# Interface replacements in an antibody Fv against a HicB-like antitoxin

The target was a HicB-like antitoxin of toxin-antitoxin system domain-containing protein.

Target sequence: MRQYKIIVEKHPDGYVAYPLGLKGIVVGQGDTYDEALSDVKSAIRFHIESFGEDILETEPPILEVFVAETKI

Starting Fv, with VH and VL each numbered sequentially: VH: QVQLVQSGAEVKKPGSSVKVSCKASGGSFIYFYIHWVRQAPGQGLEWIGRISNDSGYTNYNQKFKGRATITADKSTSTAYMELSSLRSEDTAVYYCARSELGDEYARFYWGQGTLVTVSS VL: QIQLTQSPSSLSASVGDRVTITCSASSSVSSIYWYQQKPGKAPKAWIYYTSNLESGVPSRFSGSGSGTDYTLTISSLQPEDFATYYCQQKRLVRLTFGGGTKVEIK

Here is the predicted structure of the unmutated complex.
Amino acid sequence: MRQYKIIVEKHPDGYVAYPLGLKGIVVGQGDTYDEALSDVKSAIRFHIESFGEDILETEPPILEVFVAETKI
Amino acid sequence: QVQLVQSGAEVKKPGSSVKVSCKASGGSFIYFYIHWVRQAPGQGLEWIGRISNDSGYTNYNQKFKGRATITADKSTSTAYMELSSLRSEDTAVYYCARSELGDEYARFYWGQGTLVTVSS
Amino acid sequence: QIQLTQSPSSLSASVGDRVTITCSASSSVSSIYWYQQKPGKAPKAWIYYTSNLESGVPSRFSGSGSGTDYTLTISSLQPEDFATYYCQQKRLVRLTFGGGTKVEIK
């Protein structure tokens, strides 16, 4: 069983969750953080059952992600 | 191909409740949302709410929160929508519809509809 | 909650006419979904994610738009296109439908 790094975004009207690097491919949603996280977990399972785990073999693994702010 | 078959038409008195069933066949039930949508005679489509069949989380249109209850039974691949405190304006065709979770291209595939008539 | 306004609410046109139906959202959405409904029948998926035709939908149908303004176009109306068309948004968990556009053939 593979671990996935999940990004959870808080929006004014709810939460969006997706595996790191896979936004637009596999997504979960909910009214709360926990709901969105549960939803994306289901979506990943469905995607793997439907297409296999190959969605993660298209790119080298992302080791770390940092959030930074900058001015232009 | 997943197919949705709904329970038959119902006639109800004001103040009572109705529970409509939606049985899915073909495909994996836990990988769908089941949505409920109603259509009053001559009117448009109104979203009531949804359930995630895997997690059991439900979400409702605020208009129906407190009156509508959506459930699912994984062992029978059947979703249910119960509407309480019925009024004449609740007379409508009630549809279930499924969509694949996690897919931004997902769209609704609809059951045949269940007519619920509320009259004294 | 995002409101969808469809225009016109109904129209009558001749076979062969170009028909355009609009769907305007109260705030920006990423895409719109279109459903066709014939009298006494459940709605059918017709156009998804703004511009993709569902399997079996004739190529005379097209969808376009972005932001708040979306359209469904029938390039040459046929008798079998008589139906009501609904737009739908699903930005997040909560979905809304437009009020519908009834297309009648003269």

All structures and outcomes here came from computed predictions of the interface, not from measurements.

## VH Y31P + VH S52Y

In predicted binding, Y31P + S52Y was far inferior to the starting sequence. VH Tyr31 had lain against target Arg45 and Phe46 and hydrogen-bonded to Glu49, while VH Ser52 grazed target Asp39. The variant could not be placed reliably, perhaps because proline distorted CDR-H1 or the new tyrosine crowded the target helix.

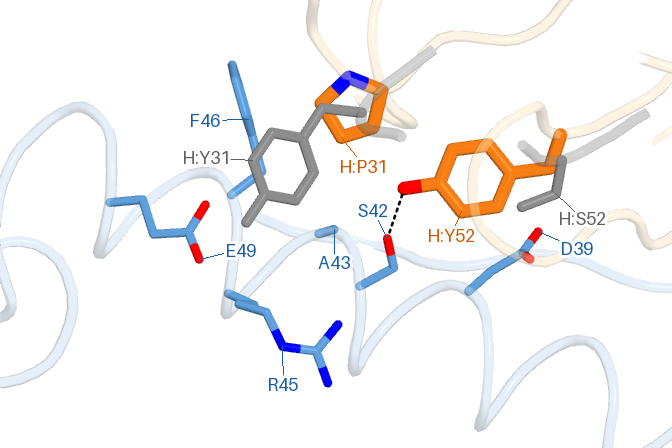
VH Y31P + VH S52Y, with old side chains in gray, new ones in orange, and target residues including Asp39, Phe46 and Glu49 in blue. Only one of the repeated predictions is pictured each time, with dashes for its possible hydrogen bonds; the text counts only contacts that most of the models share.

## VH D54R + VL L92V

D54R + L92V brought a large predicted impairment. VH Asp54 had hydrogen-bonded to target Ser42 and paired with Arg45, and VL Leu92 had rested on target Asp13, Gly14 and Gln29. No dependable complex emerged. Arginine would plausibly repel target Arg45, although the shorter valine may also have contributed.

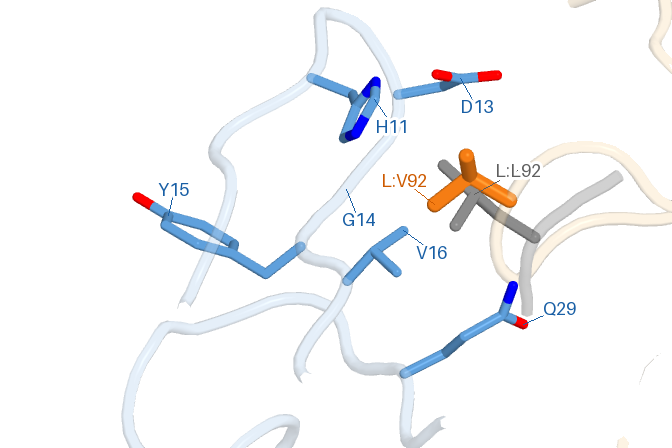
VL L92V beside target Asp13, Gly14 and Gln29.

## VH E104P + VL L92M

With E104P + L92M, predicted binding improved, and this variant became the parent sequence. The flexible VL Met92 kept leucine's contacts and also reached target strand residues His11 and Val16, while VL Lys90 gained a hydrogen bond to target Gln29. VH Glu104 had only brushed target Gly24, and proline made no persistent contact. Broader packing or a stiffer, less acidic CDR-H3 could explain the gain.

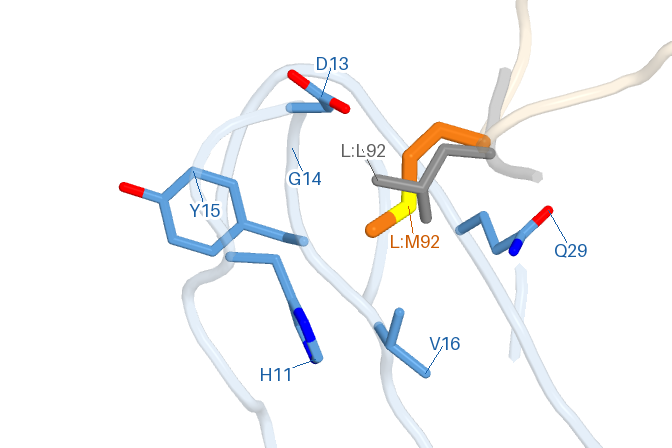
VL L92M beside target His11, Asp13, Val16 and Gln29.

## VH Y31A + VL R94L

Y31A + R94L was computed to bind far less well than the parent sequence. VH Ala31 still touched target Phe46 but lost the hydrogen bond to Glu49, and VL Leu94 could not reproduce arginine's salt bridge to target Asp31. The binder shifted, with VH Arg50 switching from target Glu35 to Asp39, suggesting that the lost polar contacts had helped orient it.

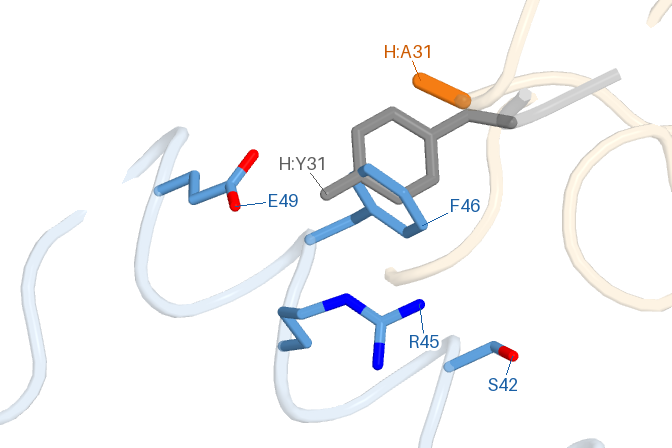
VH Y31A near target Arg45, Phe46 and Glu49.

## VH L101K + VL R94I

L101K + R94I led to a severe impairment in modelled binding. VH Leu101 had nestled against Ser42, Ala43 and Phe46 on the target helix, and VL Arg94 had paired with target Asp31. The variant had no reliable orientation. Adding charge at a largely nonpolar patch and removing it from a salt bridge could each have been costly.

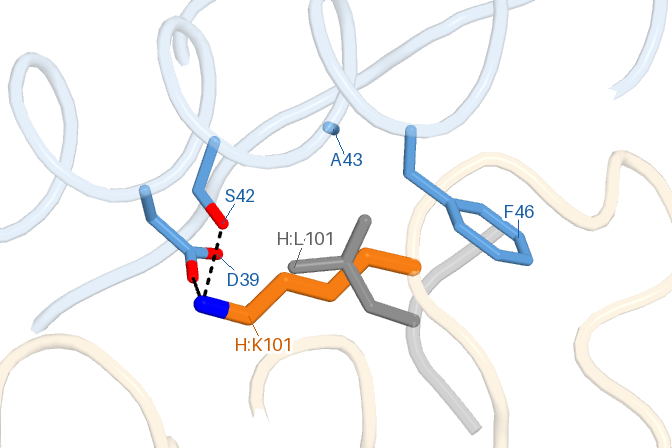
VH L101K near target Ser42, Ala43 and Phe46.

## VH R50N + VH L101N

With R50N + L101N, predicted binding weakened sharply. VH Asn50 lost arginine's salt bridge to target Glu35. VH Asn101 hydrogen-bonded to target Ser42 but gave up leucine's packing on the helix. New contacts, including a backbone hydrogen bond between VH Gly102 and target Val27, apparently did not compensate.

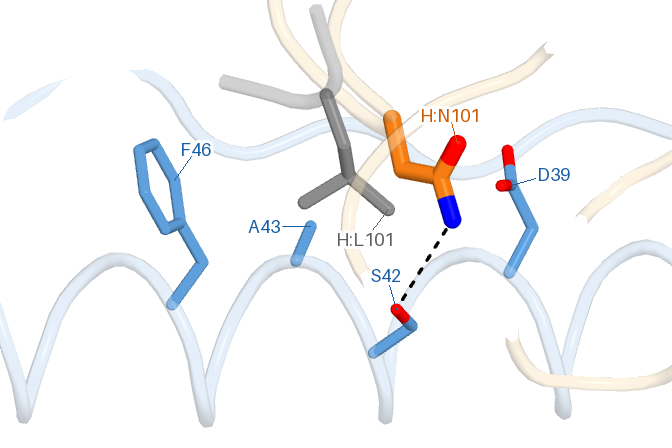
VH L101N near target Ser42, Ala43 and Phe46.

## VL M92H + VL V93Y

M92H + V93Y was predicted to be far inferior to the parent sequence. VL Met92 had spread across target His11, Asp13, Gly14, Val16 and Gln29, the last also touched by VL Val93. Adjacent rings may have been too bulky here, but there was no trustworthy structure to confirm this.

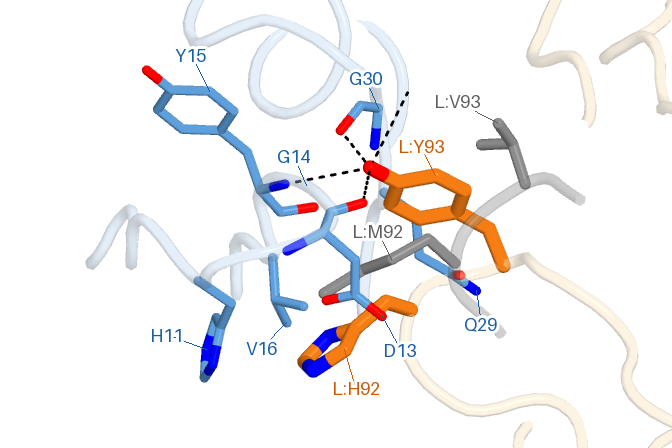
VL M92H + VL V93Y beside target His11, Val16, Gln29 and Gly30.

## VL K90Q + VL M92L

K90Q + M92L had essentially no net effect on predicted binding, and the parent sequence was retained. VL Gln90 lost the hydrogen bond to target Gln29, and VL Leu92 no longer reached target His11 or Val16, while VL Val93 regained target Gly30. The lost contacts therefore seemed dispensable or readily offset.

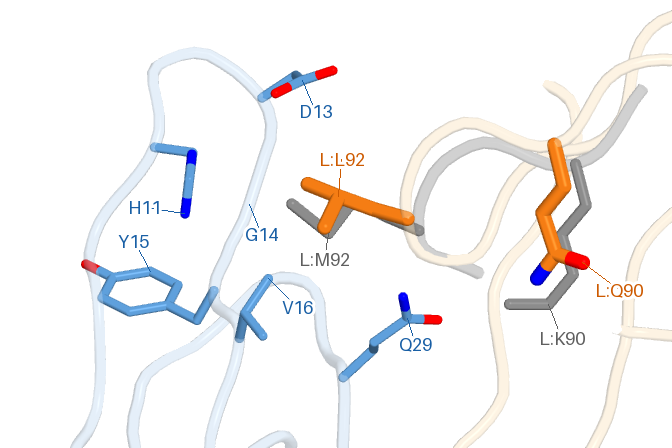
VL K90Q + VL M92L beside target His11, Val16 and Gln29.

## VH L101R + VL M92L

With L101R + M92L, modelled binding fell steeply, and no credible complex was obtained. Leucine had already been compatible with the target strands at VL position 92. The likelier difficulty, although it was not isolated, was a long, charged side chain where VH Leu101 had met target Ala43 and Phe46.

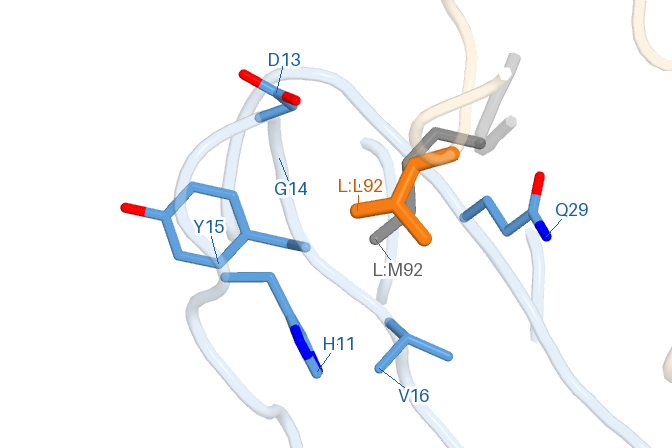
VL M92L near target Asp13, Gly14 and Gln29.

## VH R50G + VL R94Y

In expected binding, R50G + R94Y fell far below the parent sequence. VH Arg50 and VL Arg94 had formed salt bridges with target Glu35 and Asp31, respectively. The variant's placement was uncertain, but neither glycine nor tyrosine offered a positive charge to complement this acidic stretch.

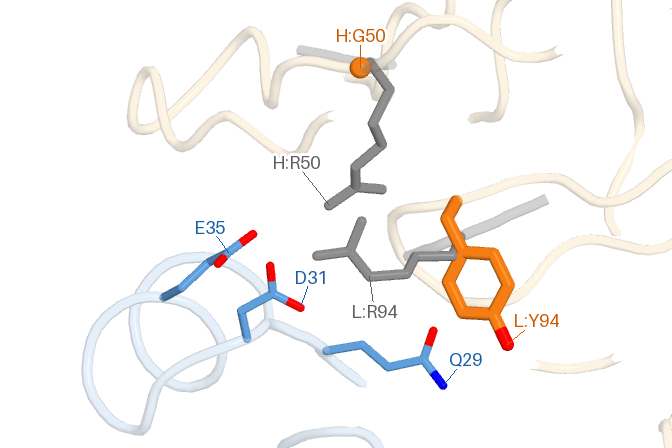
VH R50G + VL R94Y, superimposed on the pose of the parent sequence, near target Gln29, Asp31 and Glu35.

## VH L101W + VH G102V

L101W + G102V impaired predicted binding. VH Trp101 kept target Ser42 and Ala43 and added packing and a hydrogen bond with Asp39, but left Phe46, against which VH Val102 now rested. These contacts did not explain the decline; the bulk of tryptophan or the loss of glycine's flexibility may have strained CDR-H3.

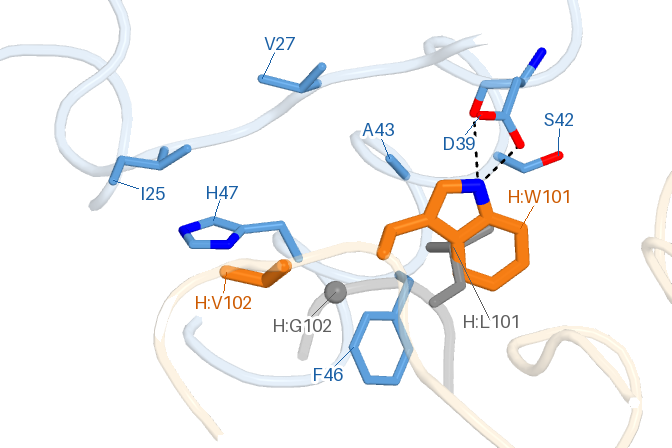
VH L101W + VH G102V near target Asp39, Ser42, Ala43 and Phe46.

## VH Y31K + VH S52T

With Y31K + S52T, computed binding improved, giving a new parent sequence. VH Lys31 stayed against target Phe46 without tyrosine's hydrogen bond to Glu49, and VH Thr52 skimmed target Asp39, where serine had made no stable contact. VH Ile30 and VH Asp54 closed onto target Phe46, and the VH Gly102 backbone hydrogen-bonded to target His47. This rearrangement may have outweighed losses that included the salt bridge from VH Arg50 to target Glu35.

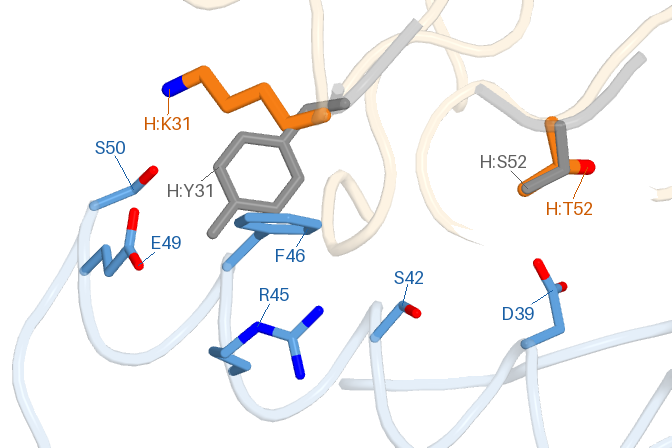
VH Y31K + VH S52T near target Asp39, Phe46 and Glu49.

## VL R91Y + VL V93Y

R91Y + V93Y was inferior to the parent sequence in predicted binding. VL Tyr91 lay against target Asp13 but lost the salt bridge to it and the backbone hydrogen bond to Gln29. VL Tyr93 hydrogen-bonded to target Asp31 and, through its backbone, Gln29, whereas valine had only packed against Gln29 and Gly30. The added bonds possibly counted for less than the lost charge pair.

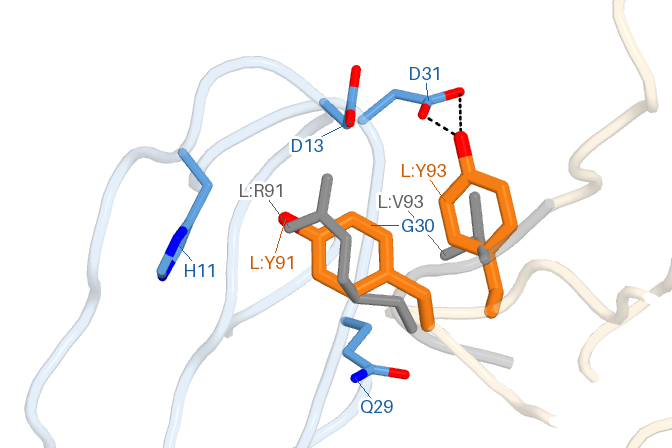
VL R91Y + VL V93Y beside target Asp13, Gln29 and Asp31.

## VH N53P + VL M92L

N53P + M92L enhanced predicted binding, and both replacements entered the parent sequence. Neither asparagine nor proline at VH position 53 engaged the target steadily, and VL Leu92 retained only target Asp13 and Gly14. However, VH Leu101 regained target Ala43, VH Pro104 met target Val27, and VH Gly102 exchanged its bond to target His47 for backbone pairing with Val27. An indirect effect on loop conformation seemed plausible.

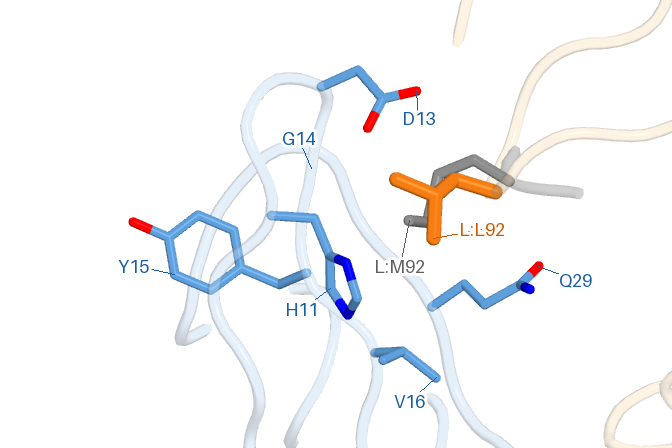
VL M92L beside target His11, Asp13, Gly14 and Val16.

## VH T52L + VL R91Y

With T52L + R91Y, predicted binding weakened greatly. VH Leu52, like threonine, scarcely reached target Asp39. VL Tyr91 remained against target Asp13 but lost both the salt bridge there and a hydrogen bond to His11. Renewed pairing of VH Arg50 with target Glu35 apparently did not compensate. A need for VL Arg91 would fit both R91Y variants, though neither isolated it.

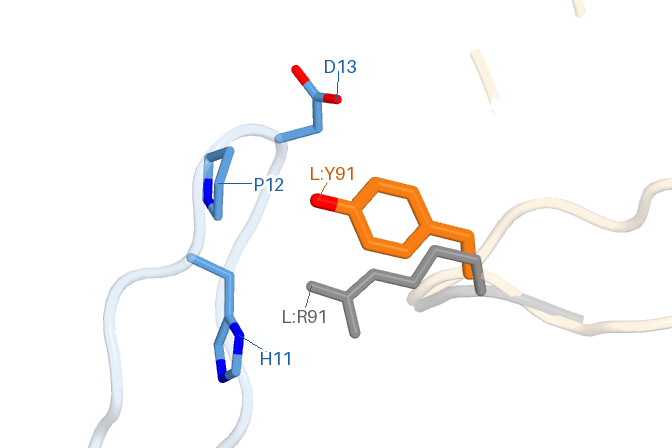
VL R91Y beside target His11, Pro12 and Asp13.

## VH Y31K + VH S52T + VH N53P + VH E104P

The best design carried these four replacements, with VL position 92 back at leucine. Its interface was modelled with confidence, and its predicted binding was far better than that of the starting Fv.

Final sequence: VH: QVQLVQSGAEVKKPGSSVKVSCKASGGSFIKFYIHWVRQAPGQGLEWIGRITPDSGYTNYNQKFKGRATITADKSTSTAYMELSSLRSEDTAVYYCARSELGDPYARFYWGQGTLVTVSS VL: QIQLTQSPSSLSASVGDRVTITCSASSSVSSIYWYQQKPGKAPKAWIYYTSNLESGVPSRFSGSGSGTDYTLTISSLQPEDFATYYCQQKRLVRLTFGGGTKVEIK

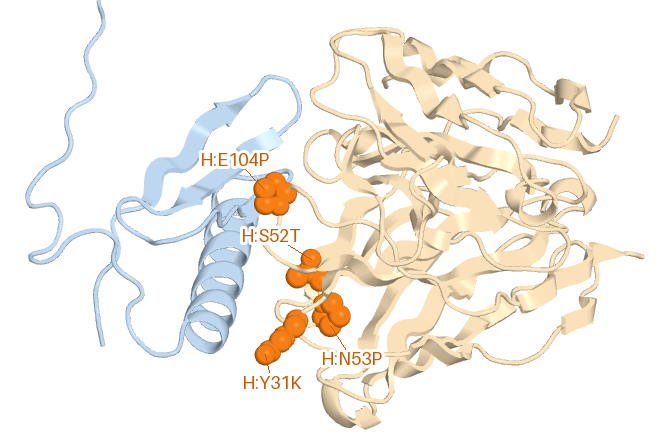
The final complex, with the target in pale blue, the binder in pale orange and side chains differing from the start as orange spheres.

On the target helix, the predictions favored aliphatic packing around Phe46 from VH Ile30, VH Lys31 and VH Leu101, with the leucine also covering target Ser42 and Ala43. Polar partners bordered this patch: VH Lys31 for target Glu49, VH Tyr33 for target Asp39, VH Asp54 for target Ser42 and Arg45, and VH Asn59 for target Asp31 and Glu35. In CDR-H3, VH Gly102, Pro104 and Tyr105 engaged the target loop bearing Ile25 and Val27.

In VL, the predictions favored arginines at positions 91 and 94, facing target Asp13 and Asp31, with leucine or methionine at 92 and valine at 93. Because replacements came in pairs, individual effects remained inferences. The changes to avoid appeared to be charged, polar or oversized side chains at VH 101, bulky ones at VH 52, charge reversal at VH 54, aromatic rings at VL 91 to 94, and loss of the arginines facing the target's acidic residues.